# Exploring an antibody interface with the copper chaperone CopZ

The starting design is an antibody Fv set against an acidic helix of CopZ, a copper chaperone from Syntrophothermus.

Target: MSEYKACQKATVKVVNVEGDSICERRKDHMKSMVLKVRGMTCMHCKANVEQALMQMSGVKEAEVHLQKGEVSVTFDDAVVDLEEIREEIEEIGYEVEG

Starting design: VH: QVQLVQSGAEVKKPGSSVKVSCKASGGSISFFSISWVRQAPGQGLEWMGWIVAFNGNTNYAQKFQGRVIITADESSNTAYMELNSLKSEDTAVYYCAKIGPRVLIGGRERRIGGFGIWGQGTMVTVSS VL: DIVLTQTPLSLPVSLGDQASISCRSSQSVLYSGGKNDFHWYLQKPGQSPKLLIYKVSYRFSGVPDRFSGSGSGTDFTLKISRVEAEDLGVYFCSQRVSPLRTTFGAGTKLELK

Predicted starting complex, target first:
Amino acid sequence: MSEYKACQKATVKVVNVEGDSICERRKDHMKSMVLKVRGMTCMHCKANVEQALMQMSGVKEAEVHLQKGEVSVTFDDAVVDLEEIREEIEEIGYEVEG
Amino acid sequence: QVQLVQSGAEVKKPGSSVKVSCKASGGSISFFSISWVRQAPGQGLEWMGWIVAFNGNTNYAQKFQGRVIITADESSNTAYMELNSLKSEDTAVYYCAKIGPRVLIGGRERRIGGFGIWGQGTMVTVSS
Amino acid sequence: DIVLTQTPLSLPVSLGDQASISCRSSQSVLYSGGKNDFHWYLQKPGQSPKLLIYKVSYRFSGVPDRFSGSGSGTDFTLKISRVEAEDLGVYFCSQRVSPLRTTFGAGTKLELK
């Protein structure tokens, strides 16, 4: 009797056409967004915002583009959503547009 | 668990200044904002402003703009609120407060948005 | 800034009564598809305020289920199904507005008749 494999974070258990349980990647849970952010005017703003976002569960990538006033994020939307990412940026004193 | 402990009560004369401290423990003020809220005797709560320590960003309520200075010292993990040109109307309990902690809602970690953590309050009395 | 208007300002009750407190905002502050950043606090005599209800309807840790919050847009309500002695005190509504500014209502004193 085969043992069911414990599914890792980005996968879910599904049943295939032969009735076997297998782990399959979660459909389309990785999202990428660009946020317009005001108030990032200091020398260390890039590193601080990136560090704060990268500490969040489910955030895979975060990059601040100071000249554009933008934050690019890639995240697992089964774990974290855009509202939580917005709130993290706002909590440290920046304004997220839109 | 973050805790906020404030400096002791003060008695001040009109025209002077007061500086109240708010020391955090159980977490670094570098990673969250600290708000200041006051309450005159028998009155409601008034939000005064906030600071984010790592970048020094502040936001002040319009009523206090020009009289309040909120600062922070990351090395002592302490925020400060200074109120200048004191009047008898500034007699109040002054609180520091922090949003949080995070909670699980629908299996997702979220900020609560409300002030879940408060200091014990500092009575400031302004009298002739 | 937003003005929050609480009614009533004083609410005399007997223990075991239901209680209902209203808070009206001068303008709607909604994030797209999200809940209002609207909260209720209880302050007992000689104590700091304590968070009771956050984001309109969620009970904070340790808050009994006799407390419930509801509302949307500009109108919000706190209800207590059966008032107990420990519930006496002053209730404040609060709303955060962009950019992260906070406003409090004037308070509602829940007191014995």
């Amino acid at each position: 009797m085969s043992e069911y494999k414990a599914c890792q974070k980005a996968t879910v258990k599904v049943v295939n056409v032969e009735g076997d349980s297998i782990c399959e990647r979660r459909k389309d849970h990785m999202k990428s967004m660009v946020l317009k952010v005001r108030g990032m005017t200091c020398m260390h703003c890039k590193a601080n915002v990136e560090q704060a976002l990268m500490q969040m569960s489910g955030v895979k990538e975060a990059e601040v583009h100071l000249q554009k006033g933008e934050v690019s994020v890639t995240f697992d939307d089964a774990v974290v959503d855009l509202e939580e990412i917005r709130e993290e940026i706002e909590e440290i004193g920046y304004e997220v547009e839109g | 668990q973050v805790q906020l402990v404030q400096s002791g009560a003060e008695v001040k004369k009109p025209g002077s200044s007061v500086k109240v401290s708010c020391k955090a423990s159980g977490g670094s003020i570098s990673f969250f904002s600290i708000s200041w809220v006051r309450q005159a005797p028998g009155q409601g709560l008034e939000w005064m402003g906030w600071i984010v320590a790592f970048n020094g960003n502040t936001n002040y309520a319009q009523k206090f703009q020009g009289r309040v200075i909120i600062t922070a010292d990351e090395s002592s993990n302490t925020a400060y609120m200074e109120l200048n040109s004191l009047k008898s109307e500034d007699t109040a309990v002054y609180y520091c407060a922090k949003i949080g902690p995070r909670v699980l809602i629908g299996g997702r970690e979220r900020r609560i948005g409300g002030f879940g953590i408060w200091g014990q309050g500092t009575m400031v009395t302004v009298s002739s | 800034d937003i003005v929050l208007t609480q009614t009533p300002l004083s609410l005399p009750v007997s223990l075991g009564d239901q209680a209902s407190i209203s808070c009206r905002s001068s303008q709607s502050v909604l994030y797209s598809g999200g809940k209002n950043d609207f909260h209720w606090y209880l302050q007992k005599p000689g104590q700091s305020p304590k968070l009771l209800i956050y984001k309109v309807s969620y009970r904070f840790s340790g808050v009994p289920d006799r407390f419930s919050g509801s509302g949307s847009g500009t109108d919000f309500t706190l209800k207590i199904s059966r008032v107990e002695a420990e519930d006496l005190g002053v209730y404040f509504c609060s709303q955060r507005v962009s950019p992260l500014r906070t406003t409090f209502g004037a308070g509602t004193k829940l007191e014995l008749k």

Heavy chain (HC) and light chain (LC) residues are numbered sequentially along each chain; residues without a chain label belong to the target. All structures are computed, as is every verdict on whether a change helps, harms or maintains binding.

HC Arg102, Arg110 and Arg111, with LC Lys55 and Arg96, form salt bridges to the acidic stretch from Asp81 to Glu91. HC Trp50, Val52 and Phe54 cover the helix's end, around Ile92, Gly93 and Tyr94. A script chooses the substitutions, and each variant is compared with the parent sequence, the best design up to that point.

## HC W50L

HC Trp50 in CDR-H2 rests against Gly93. Can leucine do the same job?

Prediction: The substitution is damaging, and the model finds no reliable pose. Glycine leaves the backbone exposed, and a broad ring probably covers it better than leucine can. The parent sequence stays.

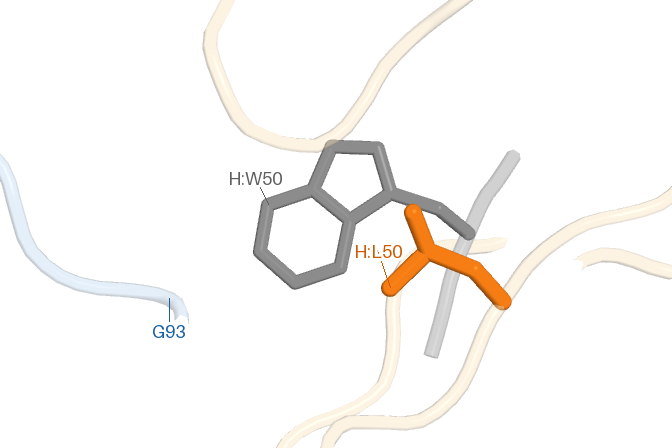
HC W50L beside Gly93, with the old side chain gray, the new one orange and target residues blue. Each close-up shows one of several predicted models, with close polar atoms joined by dashes; a bond that most other predictions lack is treated as absent in the text.

## HC R102N + LC R96G

HC Arg102 in CDR-H3 pairs with Glu88, and LC Arg96 in CDR-L3 with Glu91. What happens when both become neutral?

Prediction: This variant is less likely to bind, by the model, and is dropped. Its placement is uncertain. Lost charge pairing is a plausible cause, though either substitution could be responsible.

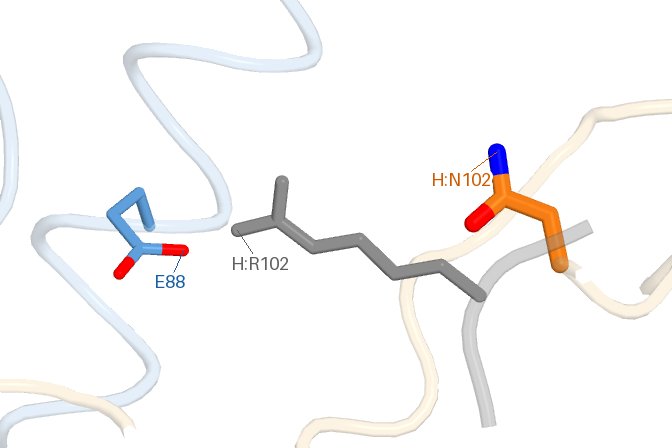
HC R102N near Glu88.

## HC L104I + HC R110I

In CDR-H3, HC Leu104 has no consistent target contact, while HC Arg110 forms salt bridges with Asp81 and Glu83 and lies against Glu84. How does isoleucine fare at both positions?

Prediction: The pair is advantageous and enters the parent sequence. HC Ile104 only grazes Ser57, and HC Ile110 grazes Glu84. Elsewhere, HC Asn57 gains a hydrogen bond to the Gly93 backbone, HC Glu109 meets Met56, and LC Lys55 pairs with Glu84, while HC Arg108 and Arg111 lose some packing. The loop may settle differently, offsetting the lost salt bridges, but neither substitution can be credited alone.

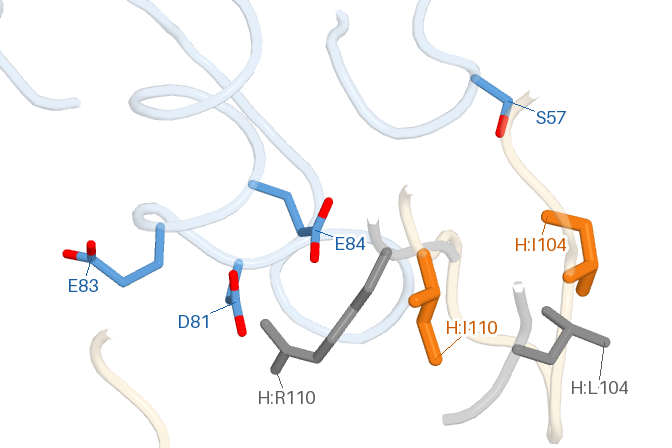
HC R110I and HC L104I with Ser57, Asp81, Glu83 and Glu84.

## HC R108S + HC R111I

HC Arg108 hydrogen-bonds to the backbone of Asp77 and Ala78 and pairs with Asp81. HC Arg111 pairs with Glu88, leans on Glu91 and makes a backbone hydrogen bond to Glu84. Can uncharged residues replace these CDR-H3 arginines?

Prediction: The change is severely damaging, leaving no dependable pose, and is discarded. Serine and isoleucine lack arginine's reach and charge, which probably matter on this acidic surface.

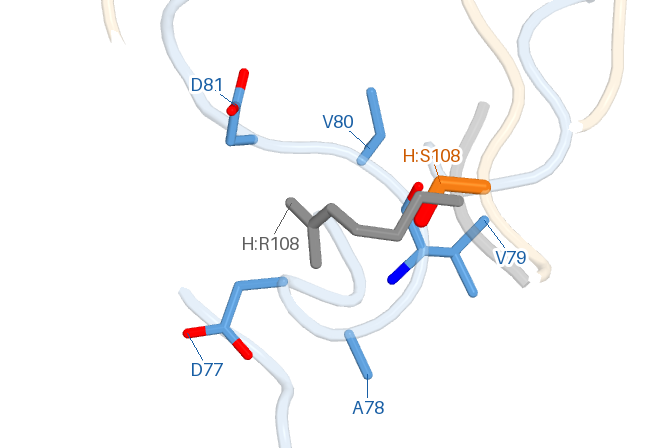
HC R108S overlaid on the parent pose, near Asp77, Ala78 and Asp81.

## HC R111Y + LC Y31D

HC Arg111 holds its salt bridge to Glu88, and LC Tyr31 in CDR-L1 lies against Glu87. Do tyrosine and aspartate suit these sites?

Prediction: By the model, binding is far less likely, so the parent sequence stands. No clear pose emerges. Removing a positive charge while adding a negative one beside the glutamates may create repulsion.

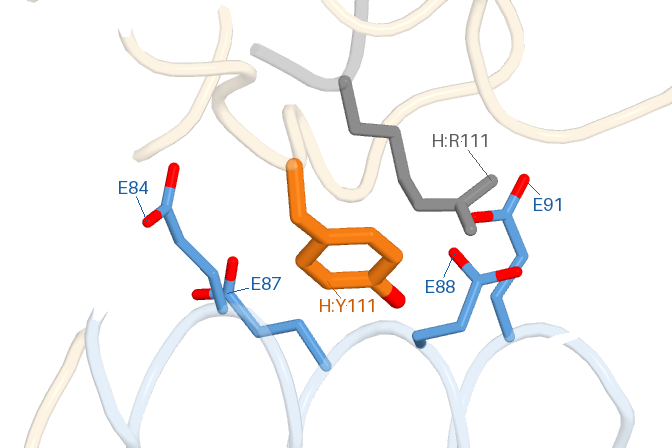
HC R111Y with Glu84, Glu87, Glu88 and Glu91.

## HC E109R + HC I112A

HC Glu109 touches Met56, hydrogen-bonds to Ser57 and pairs backbone to backbone with Val79. Nearby in CDR-H3, HC Ile112 makes no lasting target contact. What follows from reversing the charge at one and trimming the other?

Prediction: Together they are highly damaging and are not kept. The model cannot place the antibody confidently. Arginine may fit poorly beside Ser57, or alanine may deprive the loop of internal support.

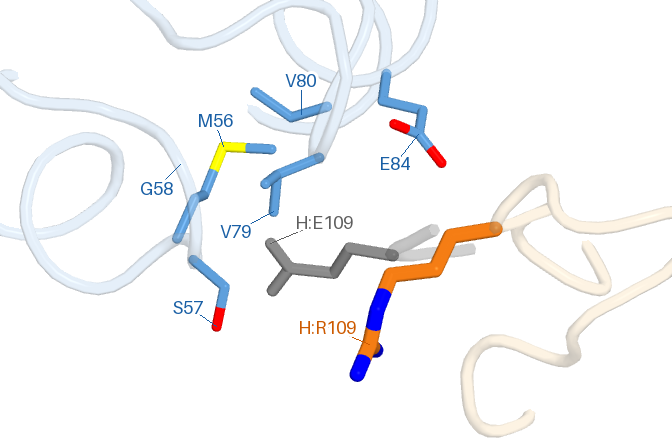
HC E109R near Met56, Ser57 and Val79.

## HC I110K + HC R111Y

HC Ile110 just brushes Glu84, while HC Arg111 pairs with Glu88. Can the positive charge move one position along the loop?

Prediction: The variant is much less likely to bind, by the model, and is set aside without a convincing pose. Every variant lacking HC Arg111 has fared badly, suggesting that its charge is needed just there, although each carries another substitution.

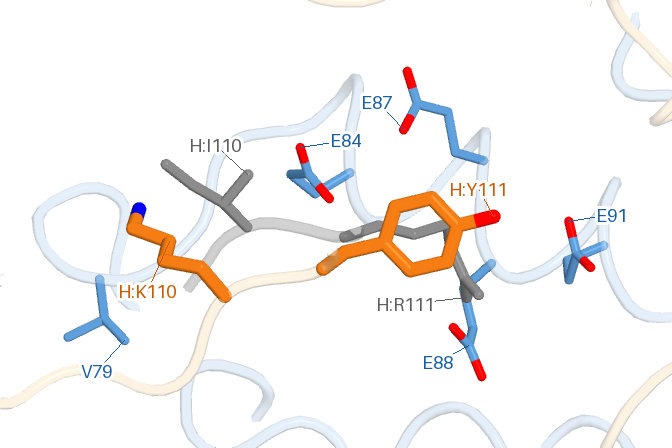
HC R111Y and HC I110K overlaid on the parent pose, near Glu84, Glu87 and Glu88.

## HC S33T

HC Ser33 in CDR-H1 hydrogen-bonds to Glu91. Does an added methyl group matter?

Prediction: Threonine is damaging, so serine stays. The hydrogen bond now goes to the backbone of Glu91, hinting that the branched side chain holds its hydroxyl in a less useful position.

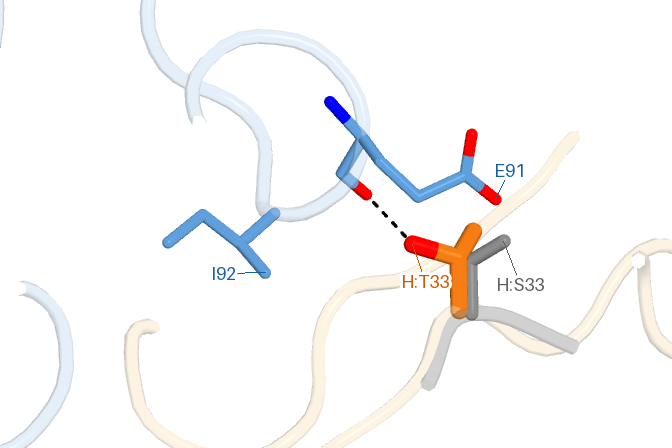
HC S33T beside Glu91 and Ile92.

## HC G113S

HC Gly113 in CDR-H3 has no regular contact with CopZ. What does a small side chain do here?

Prediction: Serine makes binding more likely, by the model, and is carried forward. It only skims Glu87. However, HC Glu109 now packs against Ser57, HC Arg111 shifts its packing from Glu91 to Glu87, and LC Tyr31 hydrogen-bonds to Glu90. Serine is less flexible than glycine, so the benefit may come from steadying the loop.

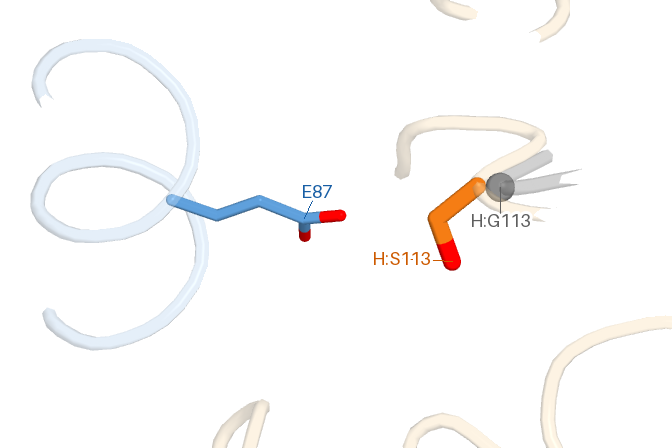
HC G113S near Glu87.

## HC E109D + LC V97L

HC Glu109 lies against Met56, Ser57 and Val80, with hydrogen bonds to the backbone of Ser57, Gly58 and Val79. LC Val97 in CDR-L3 has no stable target contact. How do a shorter acid and a larger hydrophobic residue fare?

Prediction: The combination is advantageous and joins the parent sequence. HC Asp109 keeps the Ser57, Val79 and Val80 contacts but gives up Met56 and Gly58. LC Leu97 makes no steady contact, and LC Arg96 loses a salt bridge to Glu87. These contacts do not explain the gain or reveal which substitution supplies it.

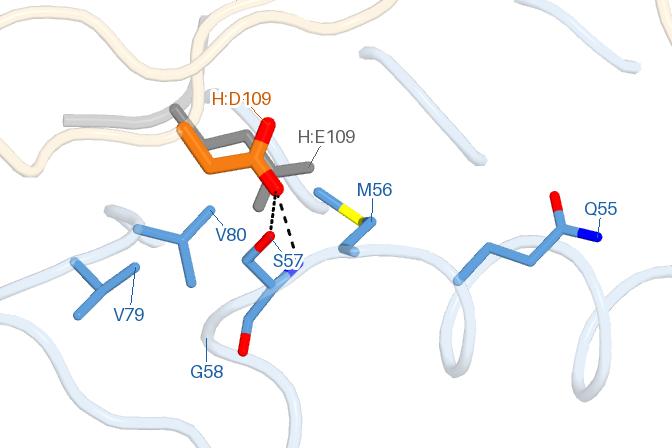
HC E109D with Met56, Ser57, Gly58, Val79 and Val80.

## HC N57K + LC G34Y

HC Asn57 in CDR-H2 hydrogen-bonds to the Gly93 backbone, while LC Gly34 in CDR-L1 has no persistent contact. Is there room for larger side chains?

Prediction: Both are tolerated together, with no clear gain, so the parent sequence is retained. HC Lys57 reaches the Gly39 backbone and lies along Gly93 and Tyr94; LC Tyr34 finds no regular partner. HC Phe54 loses Tyr94 and LC Lys35 loses its salt bridge to Glu84, so gains and losses may cancel.

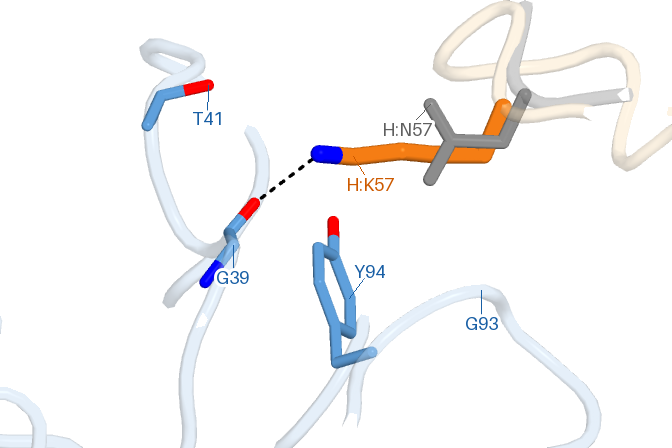
HC N57K with Gly39, Gly93 and Tyr94.

## HC G107A + HC R108I

In CDR-H3, HC Gly107 lightly touches Ala78 and Val79. HC Arg108 engages Asp77, Ala78 and Asp81, but sits near the similarly charged Lys9. Would hydrophobic residues fit here?

Prediction: They are strongly damaging and are left out. No trustworthy pose remains. Losing arginine's hydrogen bonds and salt bridge may outweigh any relief from Lys9, and alanine could also strain the loop.

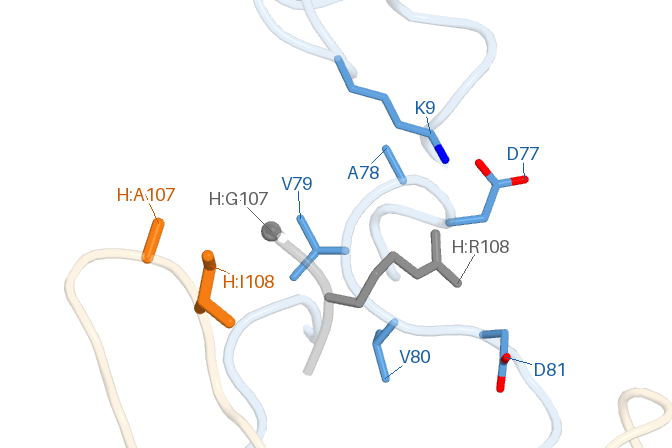
HC R108I and HC G107A overlaid on the parent pose, near Lys9, Asp77, Ala78, Val79 and Asp81.

## HC I110L + LC L100D

HC Ile110 makes glancing contact with Glu84, and LC Leu100 in CDR-L3 rests on Glu90 and Glu91. What do leucine and aspartate bring?

Prediction: Binding becomes far less likely, by the model, with no settled pose, and neither substitution is adopted. Aspartate beside glutamates is the obvious suspect, though the isoleucine's shape may matter too.

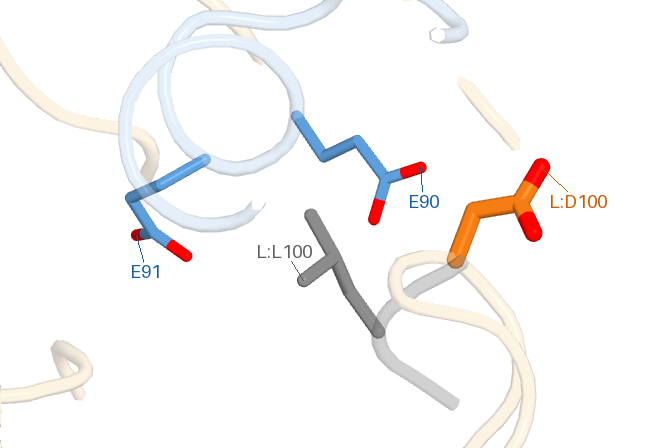
LC L100D beside Glu90 and Glu91.

## HC N57K + LC P99G

HC Asn57 bonds to the Gly93 backbone, and LC Pro99 in CDR-L3 has no consistent contact. How does lysine behave alongside a more flexible light-chain loop?

Prediction: This pair is tolerated, roughly matching the parent sequence without replacing it. HC Lys57 again reaches Gly39, Gly93 and Tyr94. LC Gly99 has no steady partner, and LC Ser98 loses its hydrogen bond to Glu90. HC position 57 appears to accommodate either polar side chain.

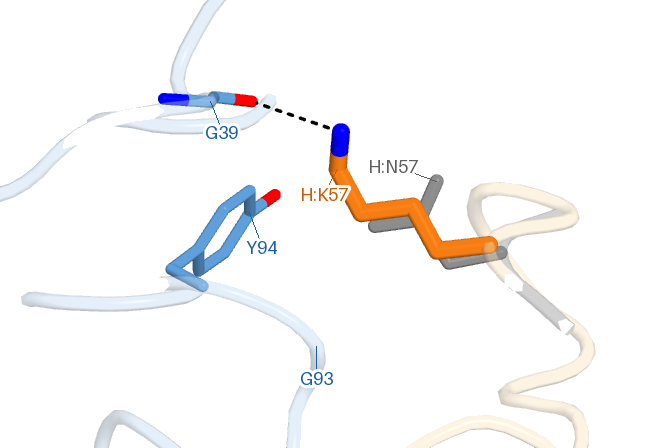
HC N57K near Gly39, Gly93 and Tyr94.

## HC I110R + HC S113G

HC Ile110 and HC Ser113 only brush Glu84 and Glu87, respectively. What if both revert to their starting residues?

Prediction: The reversal is severely damaging and is rejected. The pose becomes uncertain, even though the starting design has both residues. Such light contacts cannot explain this; loop shape, in combination with the other adopted substitutions, may be responsible.

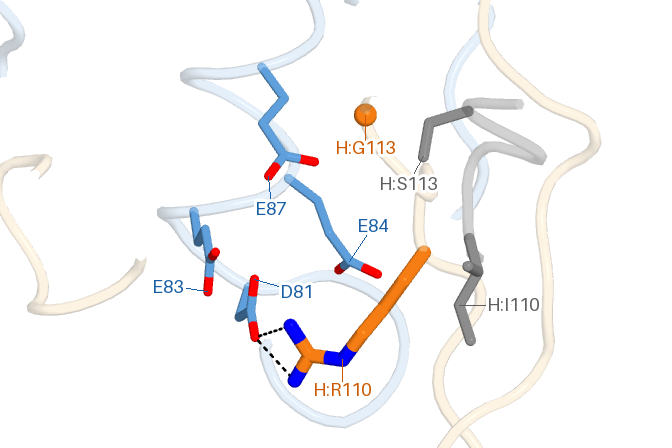
HC I110R and HC S113G with Asp81, Glu83, Glu84 and Glu87.

## HC F54Y + LC K55A

HC Phe54 in CDR-H2 nestles against Asn48, Ile92 and Tyr94. LC Lys55 in CDR-L2 pairs with Glu84 and Glu87. Can the interface take an extra hydroxyl and a neutral alanine?

Prediction: The variant is much less likely to bind, by the model, and the parent sequence is unchanged. It has no well-defined pose. Lost salt bridges are a likely cause, though the hydroxyl could also crowd the Ile92 patch.

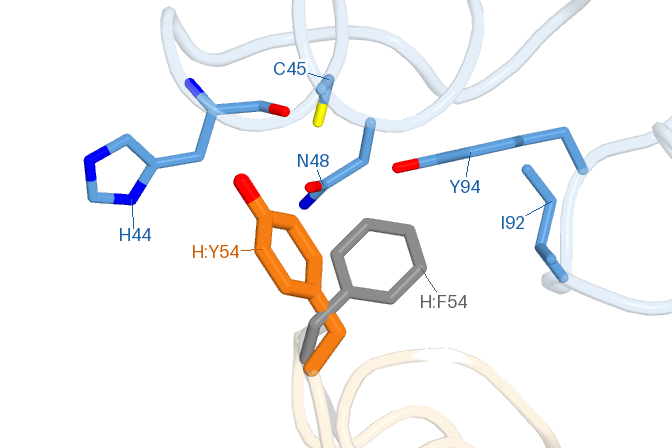
HC F54Y overlaid on the parent pose, near Asn48, Ile92 and Tyr94.

## The resulting design

The best design carries HC L104I + R110I + G113S + E109D and LC V97L. It is predicted to be far more likely to bind than the starting design, with moderate confidence in the interface.

Final sequence: VH: QVQLVQSGAEVKKPGSSVKVSCKASGGSISFFSISWVRQAPGQGLEWMGWIVAFNGNTNYAQKFQGRVIITADESSNTAYMELNSLKSEDTAVYYCAKIGPRVIIGGRDIRISGFGIWGQGTMVTVSS VL: DIVLTQTPLSLPVSLGDQASISCRSSQSVLYSGGKNDFHWYLQKPGQSPKLLIYKVSYRFSGVPDRFSGSGSGTDFTLKISRVEAEDLGVYFCSQRLSPLRTTFGAGTKLELK

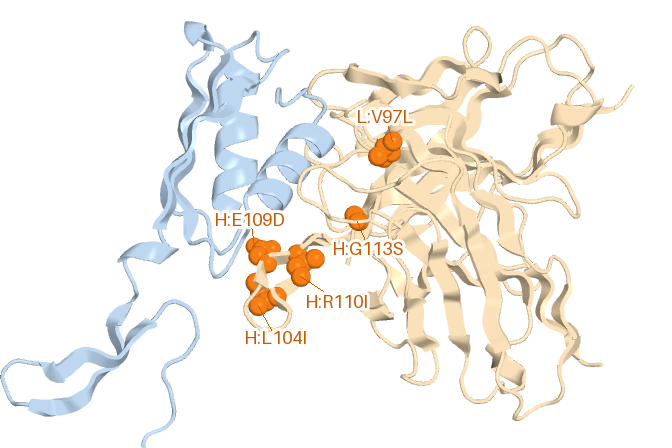
The final complex, with CopZ pale blue, the antibody pale orange and side chains that differ from the start as orange spheres.

## What CopZ wants from a binder

The predictions favor long, positively charged side chains facing the acidic stretch: HC Arg108 at Asp81, HC Arg102 and Arg111 at Glu88, LC Lys55 at Glu84 and Glu87, and LC Arg96 at Glu91. Most of this evidence comes from paired substitutions, so individual contributions remain uncertain.

At the helix's end, they favor broad, nonpolar surfaces, with HC Trp50 over Gly93 and HC Phe54 against Ile92. HC position 57 accepts asparagine or lysine, while HC position 33 prefers serine to threonine.

Charge alone is not enough. The favored CDR-H3 has Asp109 beside the Ser57 and Val79 backbones, a hydrophobic Ile110 and a small Ser113, the last two perhaps shaping the loop. The predictions argue against disturbing that arrangement, stripping the basic residues that carry the interface, or putting acids at LC positions 31 and 100, next to the target's glutamates.